# Reading a nanobody interface on a DUF6948 protein

The starting design is a 123-residue nanobody with no reliably modelled position on its target, a DUF6948 domain-containing protein from Sphingomonadales. All structures and outcomes here are computed, and none has been measured.

Target sequence: MNDTNTTAAGKPVIVRTYSAGVHFGYLLERDGKEVRLASSRRLWRWYGAWTLSEIATSGLDTSKSKVAAPVEITLTEAIEIIDCTPEAVQSIEAAQWAA

Starting nanobody: QLQLQESGPGLVKPSETLSLTCTVSGGSVSSSYYFWSWIRQPPGKGLEWIGHIIASGWTLYNPSLENRVTISVDTSKNQFSLKLSSVTAADTAVYYCARRNIRTYDRLAFDYRGQGTLVTVSS

The two are predicted to dock like this:
Amino acid sequence: MNDTNTTAAGKPVIVRTYSAGVHFGYLLERDGKEVRLASSRRLWRWYGAWTLSEIATSGLDTSKSKVAAPVEITLTEAIEIIDCTPEAVQSIEAAQWAA
Amino acid sequence: QLQLQESGPGLVKPSETLSLTCTVSGGSVSSSYYFWSWIRQPPGKGLEWIGHIIASGWTLYNPSLENRVTISVDTSKNQFSLKLSSVTAADTAVYYCARRNIRTYDRLAFDYRGQGTLVTVSS
């Protein structure tokens, strides 16, 4: 991660919300608990990891997990925003859209 | 209108570092809605995504290349750069810089791409 004093816009994150599930996406804006994500994919169900921290660090099982098709979204009650490693992004983005 | 132009040496010796710069005009590398990308096309083969960088400096690289690749951005010069170390003949390719909208899913779905520059790895 670059240690510049710039915005966090565009970095990949996992966001846990109070009542709207867990989302992967590219962080565009943050204002308190409100988070706007580009190309956001809901992690509907995941395998190959126990915790969100583990997903954000190492990814998930791409064949068994259910990761929704991308949308633009504003999450209105974010409770954690977890930075993703390159390995995790590779894994999550490889997960197929469940029909 | 946004334009991307690759520059750098067209001939690189084996084991040395390939170094290219992409100059952006008609737009800004500081925009936070884009991935600034490097791709290549070896002779007779398809496009291969090398990696990308965002304005803040965050990078993602093709796993097959990641231990040899560095991508950087210089917002003051409106440029981003590629270094690929320890090159072999297999790295001979046409190299392109490209812009991808952060909203797209496909890493090769660029909205703008440079003309490309051939880099030959040869003694």

Numbering is sequential along each chain, not by an antibody scheme. Each step makes two replacements in the parent, the best design so far, and is judged against it. Residues belong to the nanobody unless assigned to the target.

## The CDR3 and CDR2 loops

Step 1. What do Y105H and R107P do in CDR3?

Prediction: The variant underperforms in silico. Histidine offers a smaller ring, and proline removes a charge and restricts the backbone, but neither design docks reliably enough to show a cause.

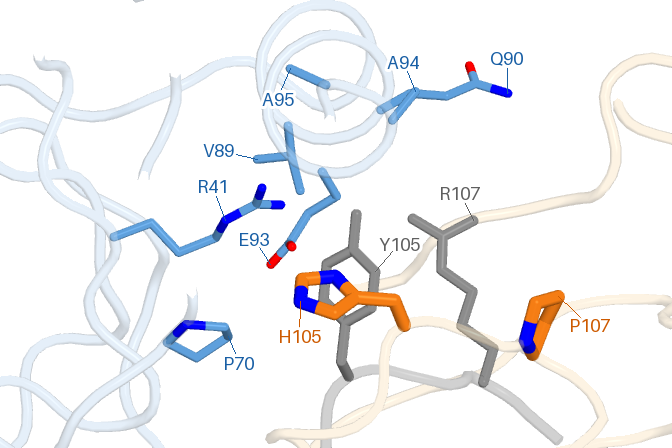
Y105H and R107P with target P70 and E93, showing old side chains in gray, new ones in orange and target residues in blue. In every panel, a dashed line is a polar contact in that particular model; a bond that most other predictions lack is treated as absent in the text.

Step 2. How about I54R in CDR2 with Y105L?

Prediction: Predicted affinity falls. One hydrophobic side chain becomes charged and an aromatic one becomes aliphatic, with no dependable contacts to explain the result.

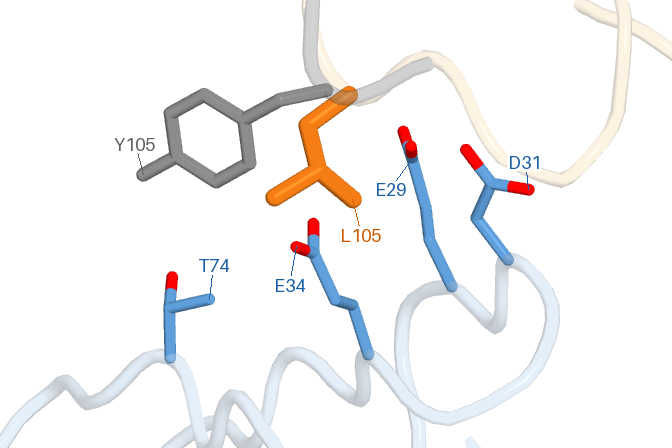
Y105L in overlay, with target E29, D31, E34 and T74.

Step 3. What if CDR2 takes S56N and W58M?

Prediction: The pair is predicted to weaken binding. Trading tryptophan's broad ring for a flexible chain may cost packing surface, though the placement remains uncertain.

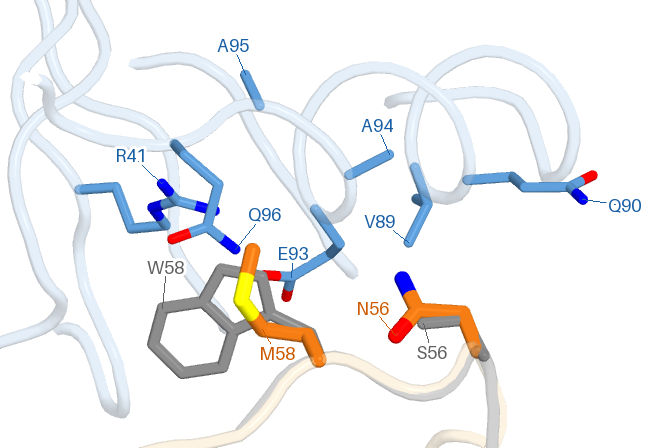
W58M and S56N in overlay, with target R41, V89 and E93.

Step 4. And W58M with R103H in CDR3?

Prediction: This underperforms in silico too. Sharing W58M with the previous variant casts suspicion on methionine, but the loss of arginine's charge could also matter.

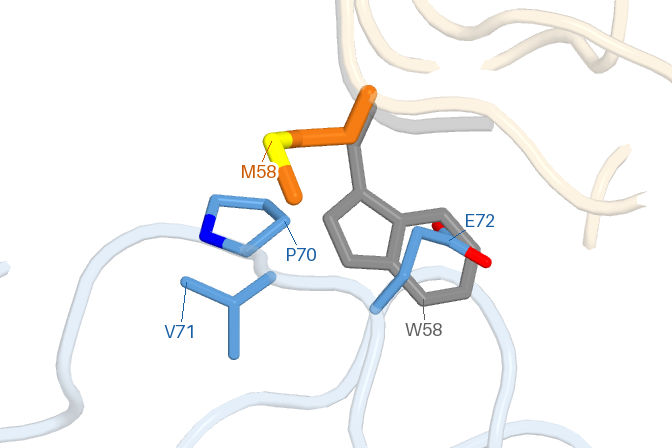
W58M in overlay, with target P70, V71 and E72.

Step 5. What follows from Y105E and R107N?

Prediction: Predicted affinity drops. CDR3 becomes more negative, but without a settled pose no particular repulsion can be blamed.

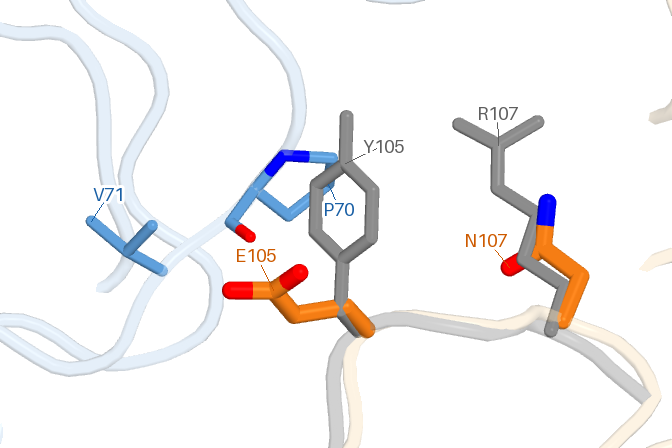
Y105E and R107N in overlay, with target P70 and V71.

Step 6. How do Y105L and R107H fare?

Prediction: The modelled interface improves, and this variant becomes the parent. A defined pose appears, with L105 resting against target S39 and P70, and H107 grazing target E93. Leucine plausibly suits proline's nonpolar ring, although it brought no gain alongside I54R in step 2.

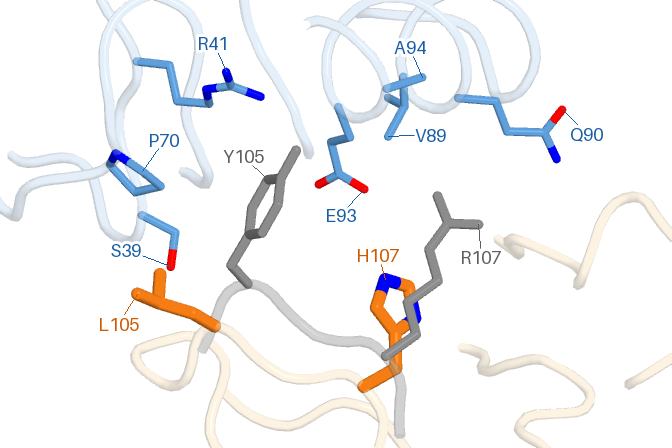
Y105L and R107H with target S39, P70 and E93.

## The target's strands and helix

Step 7. What happens with S32I in CDR1 and R103K?

Prediction: Predicted affinity falls. In the parent, S32 brushes target A9, while R103 lies against target L28 and forms a salt bridge with target E72, close to the like charge of target R36. Lysine keeps the charge, yet the pose becomes uncertain, so arginine's shape or isoleucine's bulk may matter.

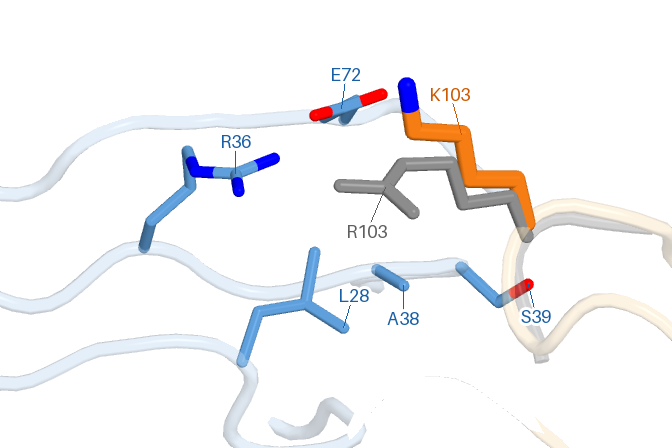
R103K with target L28, R36 and E72.

Step 8. What do S56E and L60H bring to CDR2?

Prediction: The modelled interface deteriorates sharply. S56 lightly contacts target A8 and K11, and L60 leans on the target helix at P86, V89 and Q90. The variant has no dependable pose, perhaps because glutamate crowds the first site or histidine fits the second poorly.

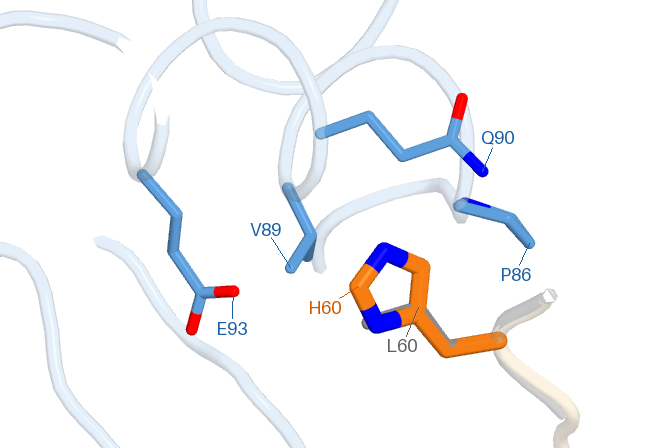
L60H in overlay, with target P86, V89 and Q90.

Step 9. And W58I with L60N?

Prediction: These are predicted to weaken binding greatly. W58 covers target P12, P86 and V89, a nonpolar patch it partly shares with L60. Shrinking one side chain and making the other polar probably strips that cover, and reliable docking is lost.

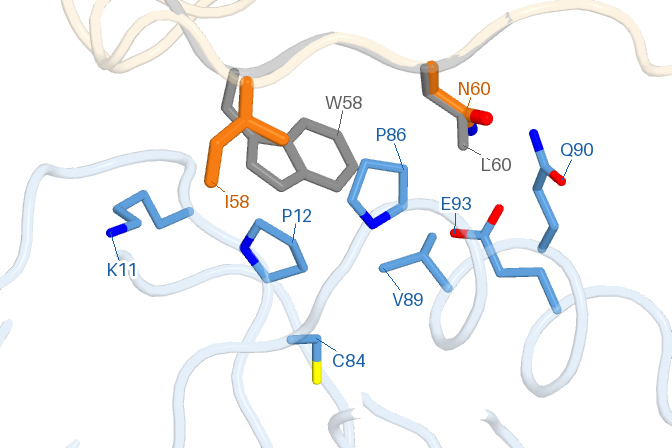
W58I and L60N in overlay, with target P12, P86 and V89.

Step 10. What comes of I54V and S56G?

Prediction: The variant underperforms in silico, and its placement is unclear. Valine may fall short of target G10 and K11, which I54 reaches, while glycine removes serine's light contact and may loosen the loop.

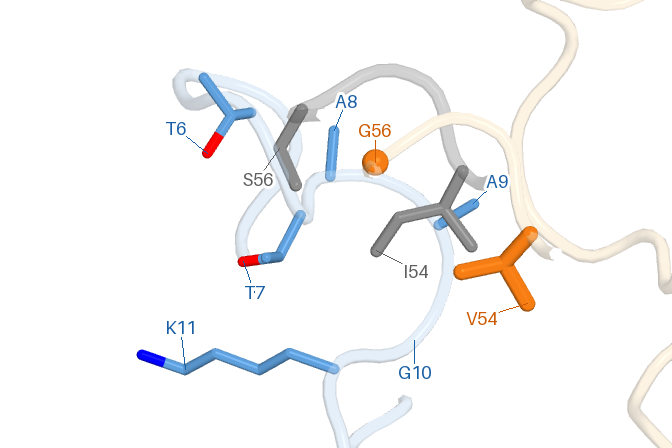
I54V and S56G with target A8, G10 and K11.

Step 11. How do T59A and H107K compare with the parent?

Prediction: Predicted affinity rises, and both replacements carry forward. Position 59 only skims target P86 before and after, but K107 turns a glancing contact with target E93 into a salt bridge. Lysine's reach and charge are the likelier cause, though they are not tested alone. L105 meanwhile loses contact with target S39.

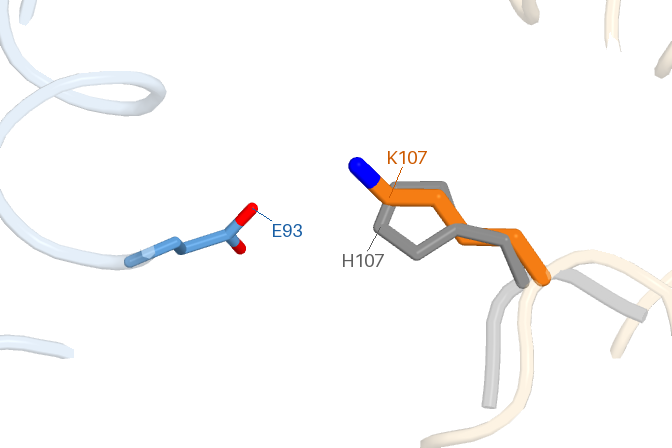
H107K with target E93.

Step 12. What about A59T with R103Y?

Prediction: Predicted affinity falls steeply. Threonine returns to a marginal contact, and tyrosine cannot form arginine's salt bridge with target E72. With no trustworthy pose, contacts cannot apportion the loss.

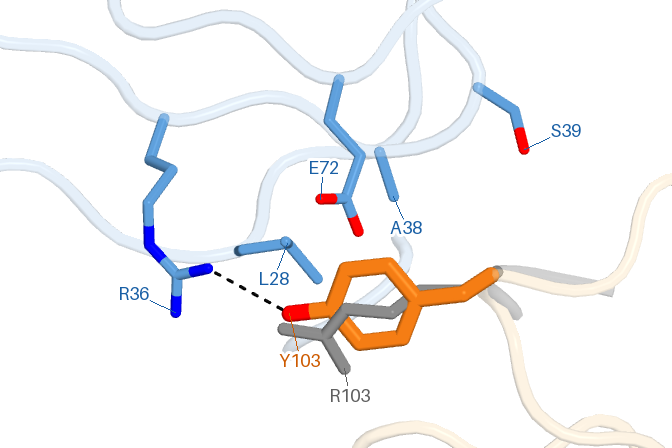
R103Y with target L28, R36 and E72.

Step 13. What is the effect of G57R and L60N?

Prediction: Predicted affinity holds about level, so the parent stays. R57 reaches target P86 where glycine has no steady contact, while N60 meets target E93 instead of leucine's patch. The pose shifts and the K107 salt bridge disappears, but new contacts, including I54 against target Y26, may compensate.

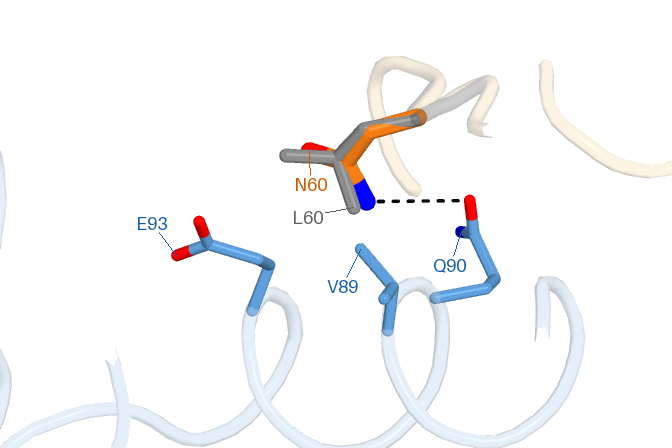
L60N in overlay, with target V89, Q90 and E93.

Step 14. What do two aromatic replacements, L60F and L105Y, do?

Prediction: The modelled interface deteriorates severely, leaving no reliable pose. Rigid rings may fit poorly where the leucines meet the target helix and target P70. Every design so far with Y105 likewise lacks a settled placement.

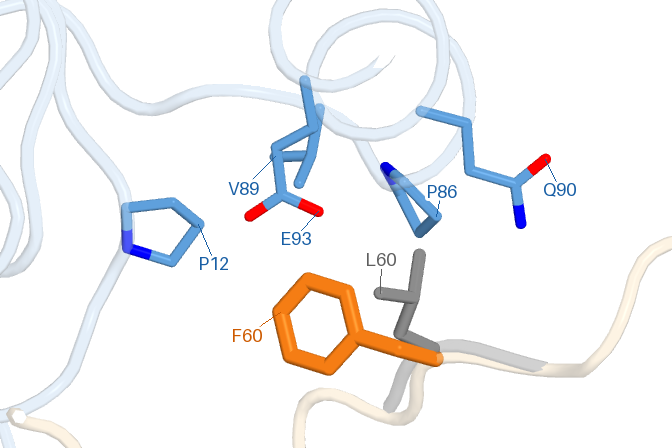
L60F in overlay, with target P86, V89 and Q90.

## Contacts across the three loops

Step 15. How does Y61L with R103V turn out?

Prediction: It underperforms in silico. Position 61 keeps its hydrogen bond to target Q90, which uses the nanobody's backbone. V103 touches target S39 but gives up target L28 and E72, and the shifted pose loses hydrogen bonds from Y33 and W58. Those losses probably outweigh the gains.

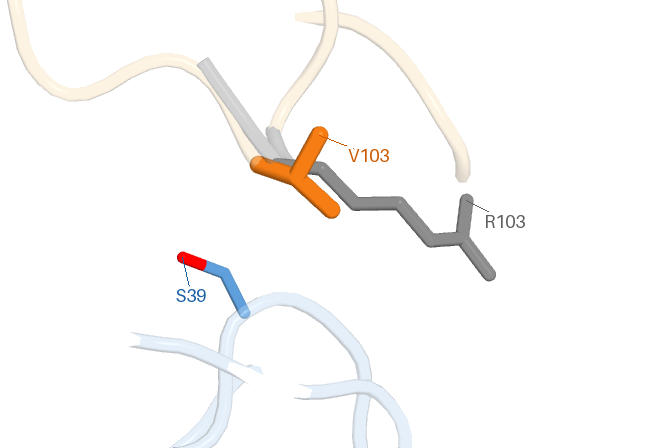
R103V in overlay, with target S39.

Step 16. What if CDR1 carries S32D and F35Y?

Prediction: Binding is predicted to weaken markedly. S32 hydrogen-bonds to the backbone of target T6, and F35 sits against target Y26. An added charge or hydroxyl may be hard to accommodate there, and the variant no longer docks convincingly.

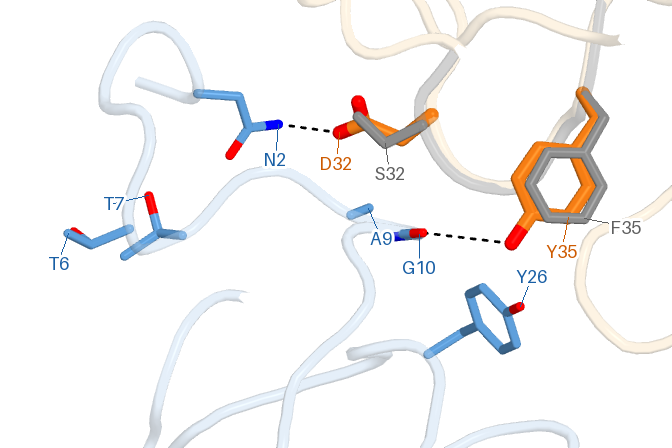
S32D and F35Y with target T6 and Y26.

Step 17. Where do W58Y and I102M lead?

Prediction: The modelled interface deteriorates. Y58 keeps the hydrogen bond to the backbone of target C84 but loses target V89. M102 exchanges target L28 and A38 for target Y26 and a backbone hydrogen bond to target S39. The cost may lie in the shifted pose, which draws I54 off target G10 and K11, and L60 off target P86.

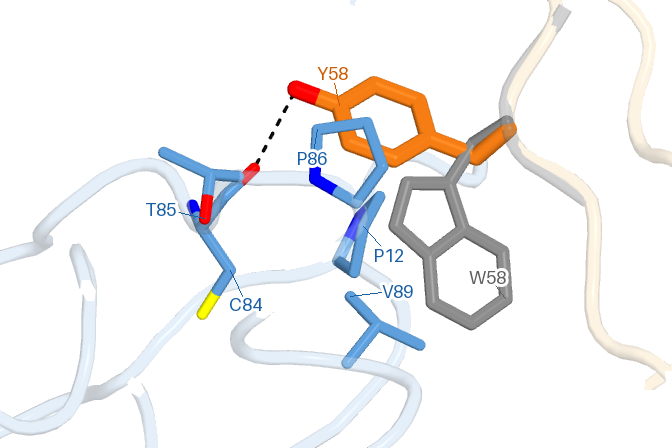
W58Y in overlay, with target P12, C84 and P86.

Step 18. And W58F with A109N?

Prediction: Predicted affinity is essentially unchanged, and the parent is kept. F58 still covers target P12 and P86 without bonding to target C84, and position 109 makes no steady contact either way. A ring at 58 may matter more than that bond, although a new hydrogen bond from E66 to target Q90 could mask a loss.

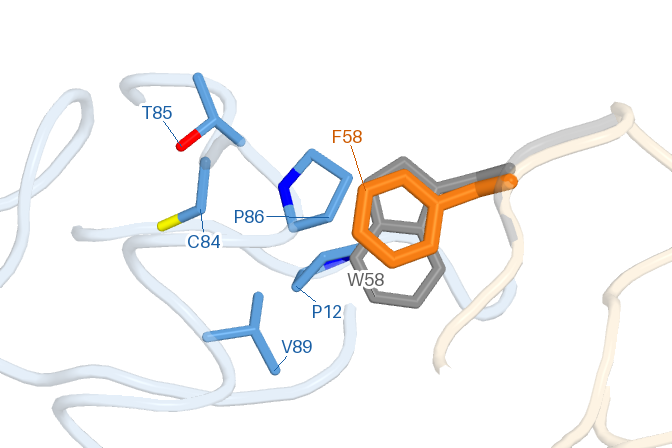
W58F with target P12, T85 and P86.

Step 19. What results from S32L with R103Y?

Prediction: The variant outperforms its parent by a wide margin in silico and replaces it. L32 trades serine's hydrogen bond for nonpolar contact with target A9 and L28. Y103 lies along target A38, S39, P70, V71 and E72, hydrogen-bonding to that glutamate and to the backbone of that serine. The salt bridge goes, but so does the positive charge beside target R36.

As the pose shifts, Y33 gains hydrogen bonds to target R36 and E72, while Y33 and W58 lose theirs to the target backbone. Since R103Y fares badly in step 12, its value seems to depend on L32, A59 or both.

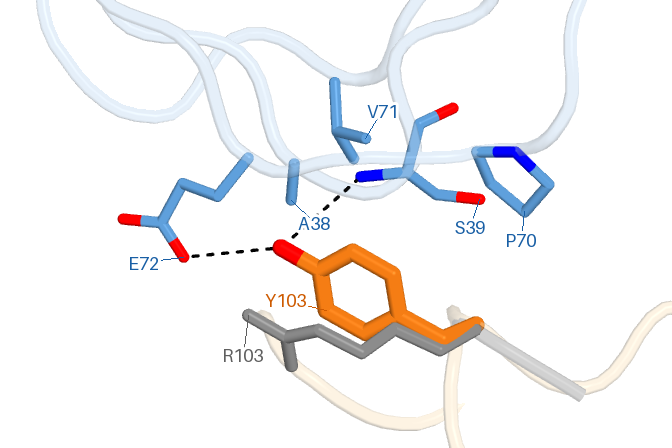
R103Y in overlay, with target A38, S39, P70, V71 and E72.

## The whole interface

The best design overall comes from step 19 and carries S32L, T59A, R103Y, Y105L and R107K. It far outperforms the start in silico, though its modelled interface is only moderately confident.

Final nanobody: QLQLQESGPGLVKPSETLSLTCTVSGGSVSSLYYFWSWIRQPPGKGLEWIGHIIASGWALYNPSLENRVTISVDTSKNQFSLKLSSVTAADTAVYYCARRNIYTLDKLAFDYRGQGTLVTVSS

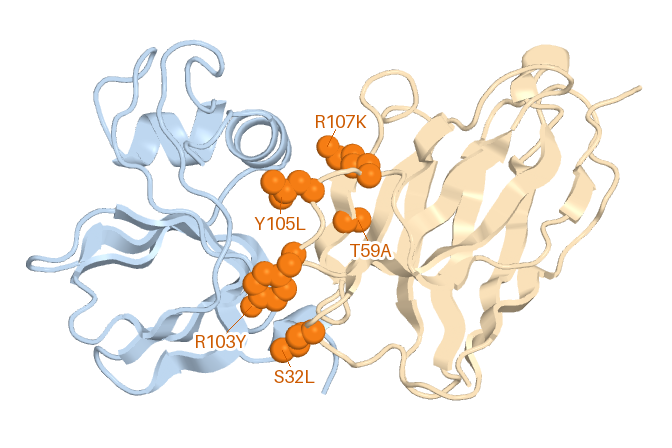
The whole complex, with the target pale blue, the nanobody pale orange and side chains that differ from the start as orange spheres.

On the target's strands, the predictions favor hydrophobic side chains and hydrogen-bonding tyrosines. L32 and Y33 cover target L28, and F35, I54 and I102 gather around target Y26. Y33 and Y103 both bond to target E72, with Y103 favored only in the company of L32 and A59.

Around target P12 and the helix, they favor an aromatic ring at 58, tryptophan or perhaps phenylalanine, with leucine at 60 and a backbone hydrogen bond from 61 to target Q90. Leucine at 105 and lysine at 107 accompany earlier gains, though neither is among the final model's main contacts.

The predictions discourage acidic residues at 32 and 56, nonaromatic residues at 58, and rings at 60. Each of these cautions rests on paired replacements, so it is safest to judge a side chain together with its partner.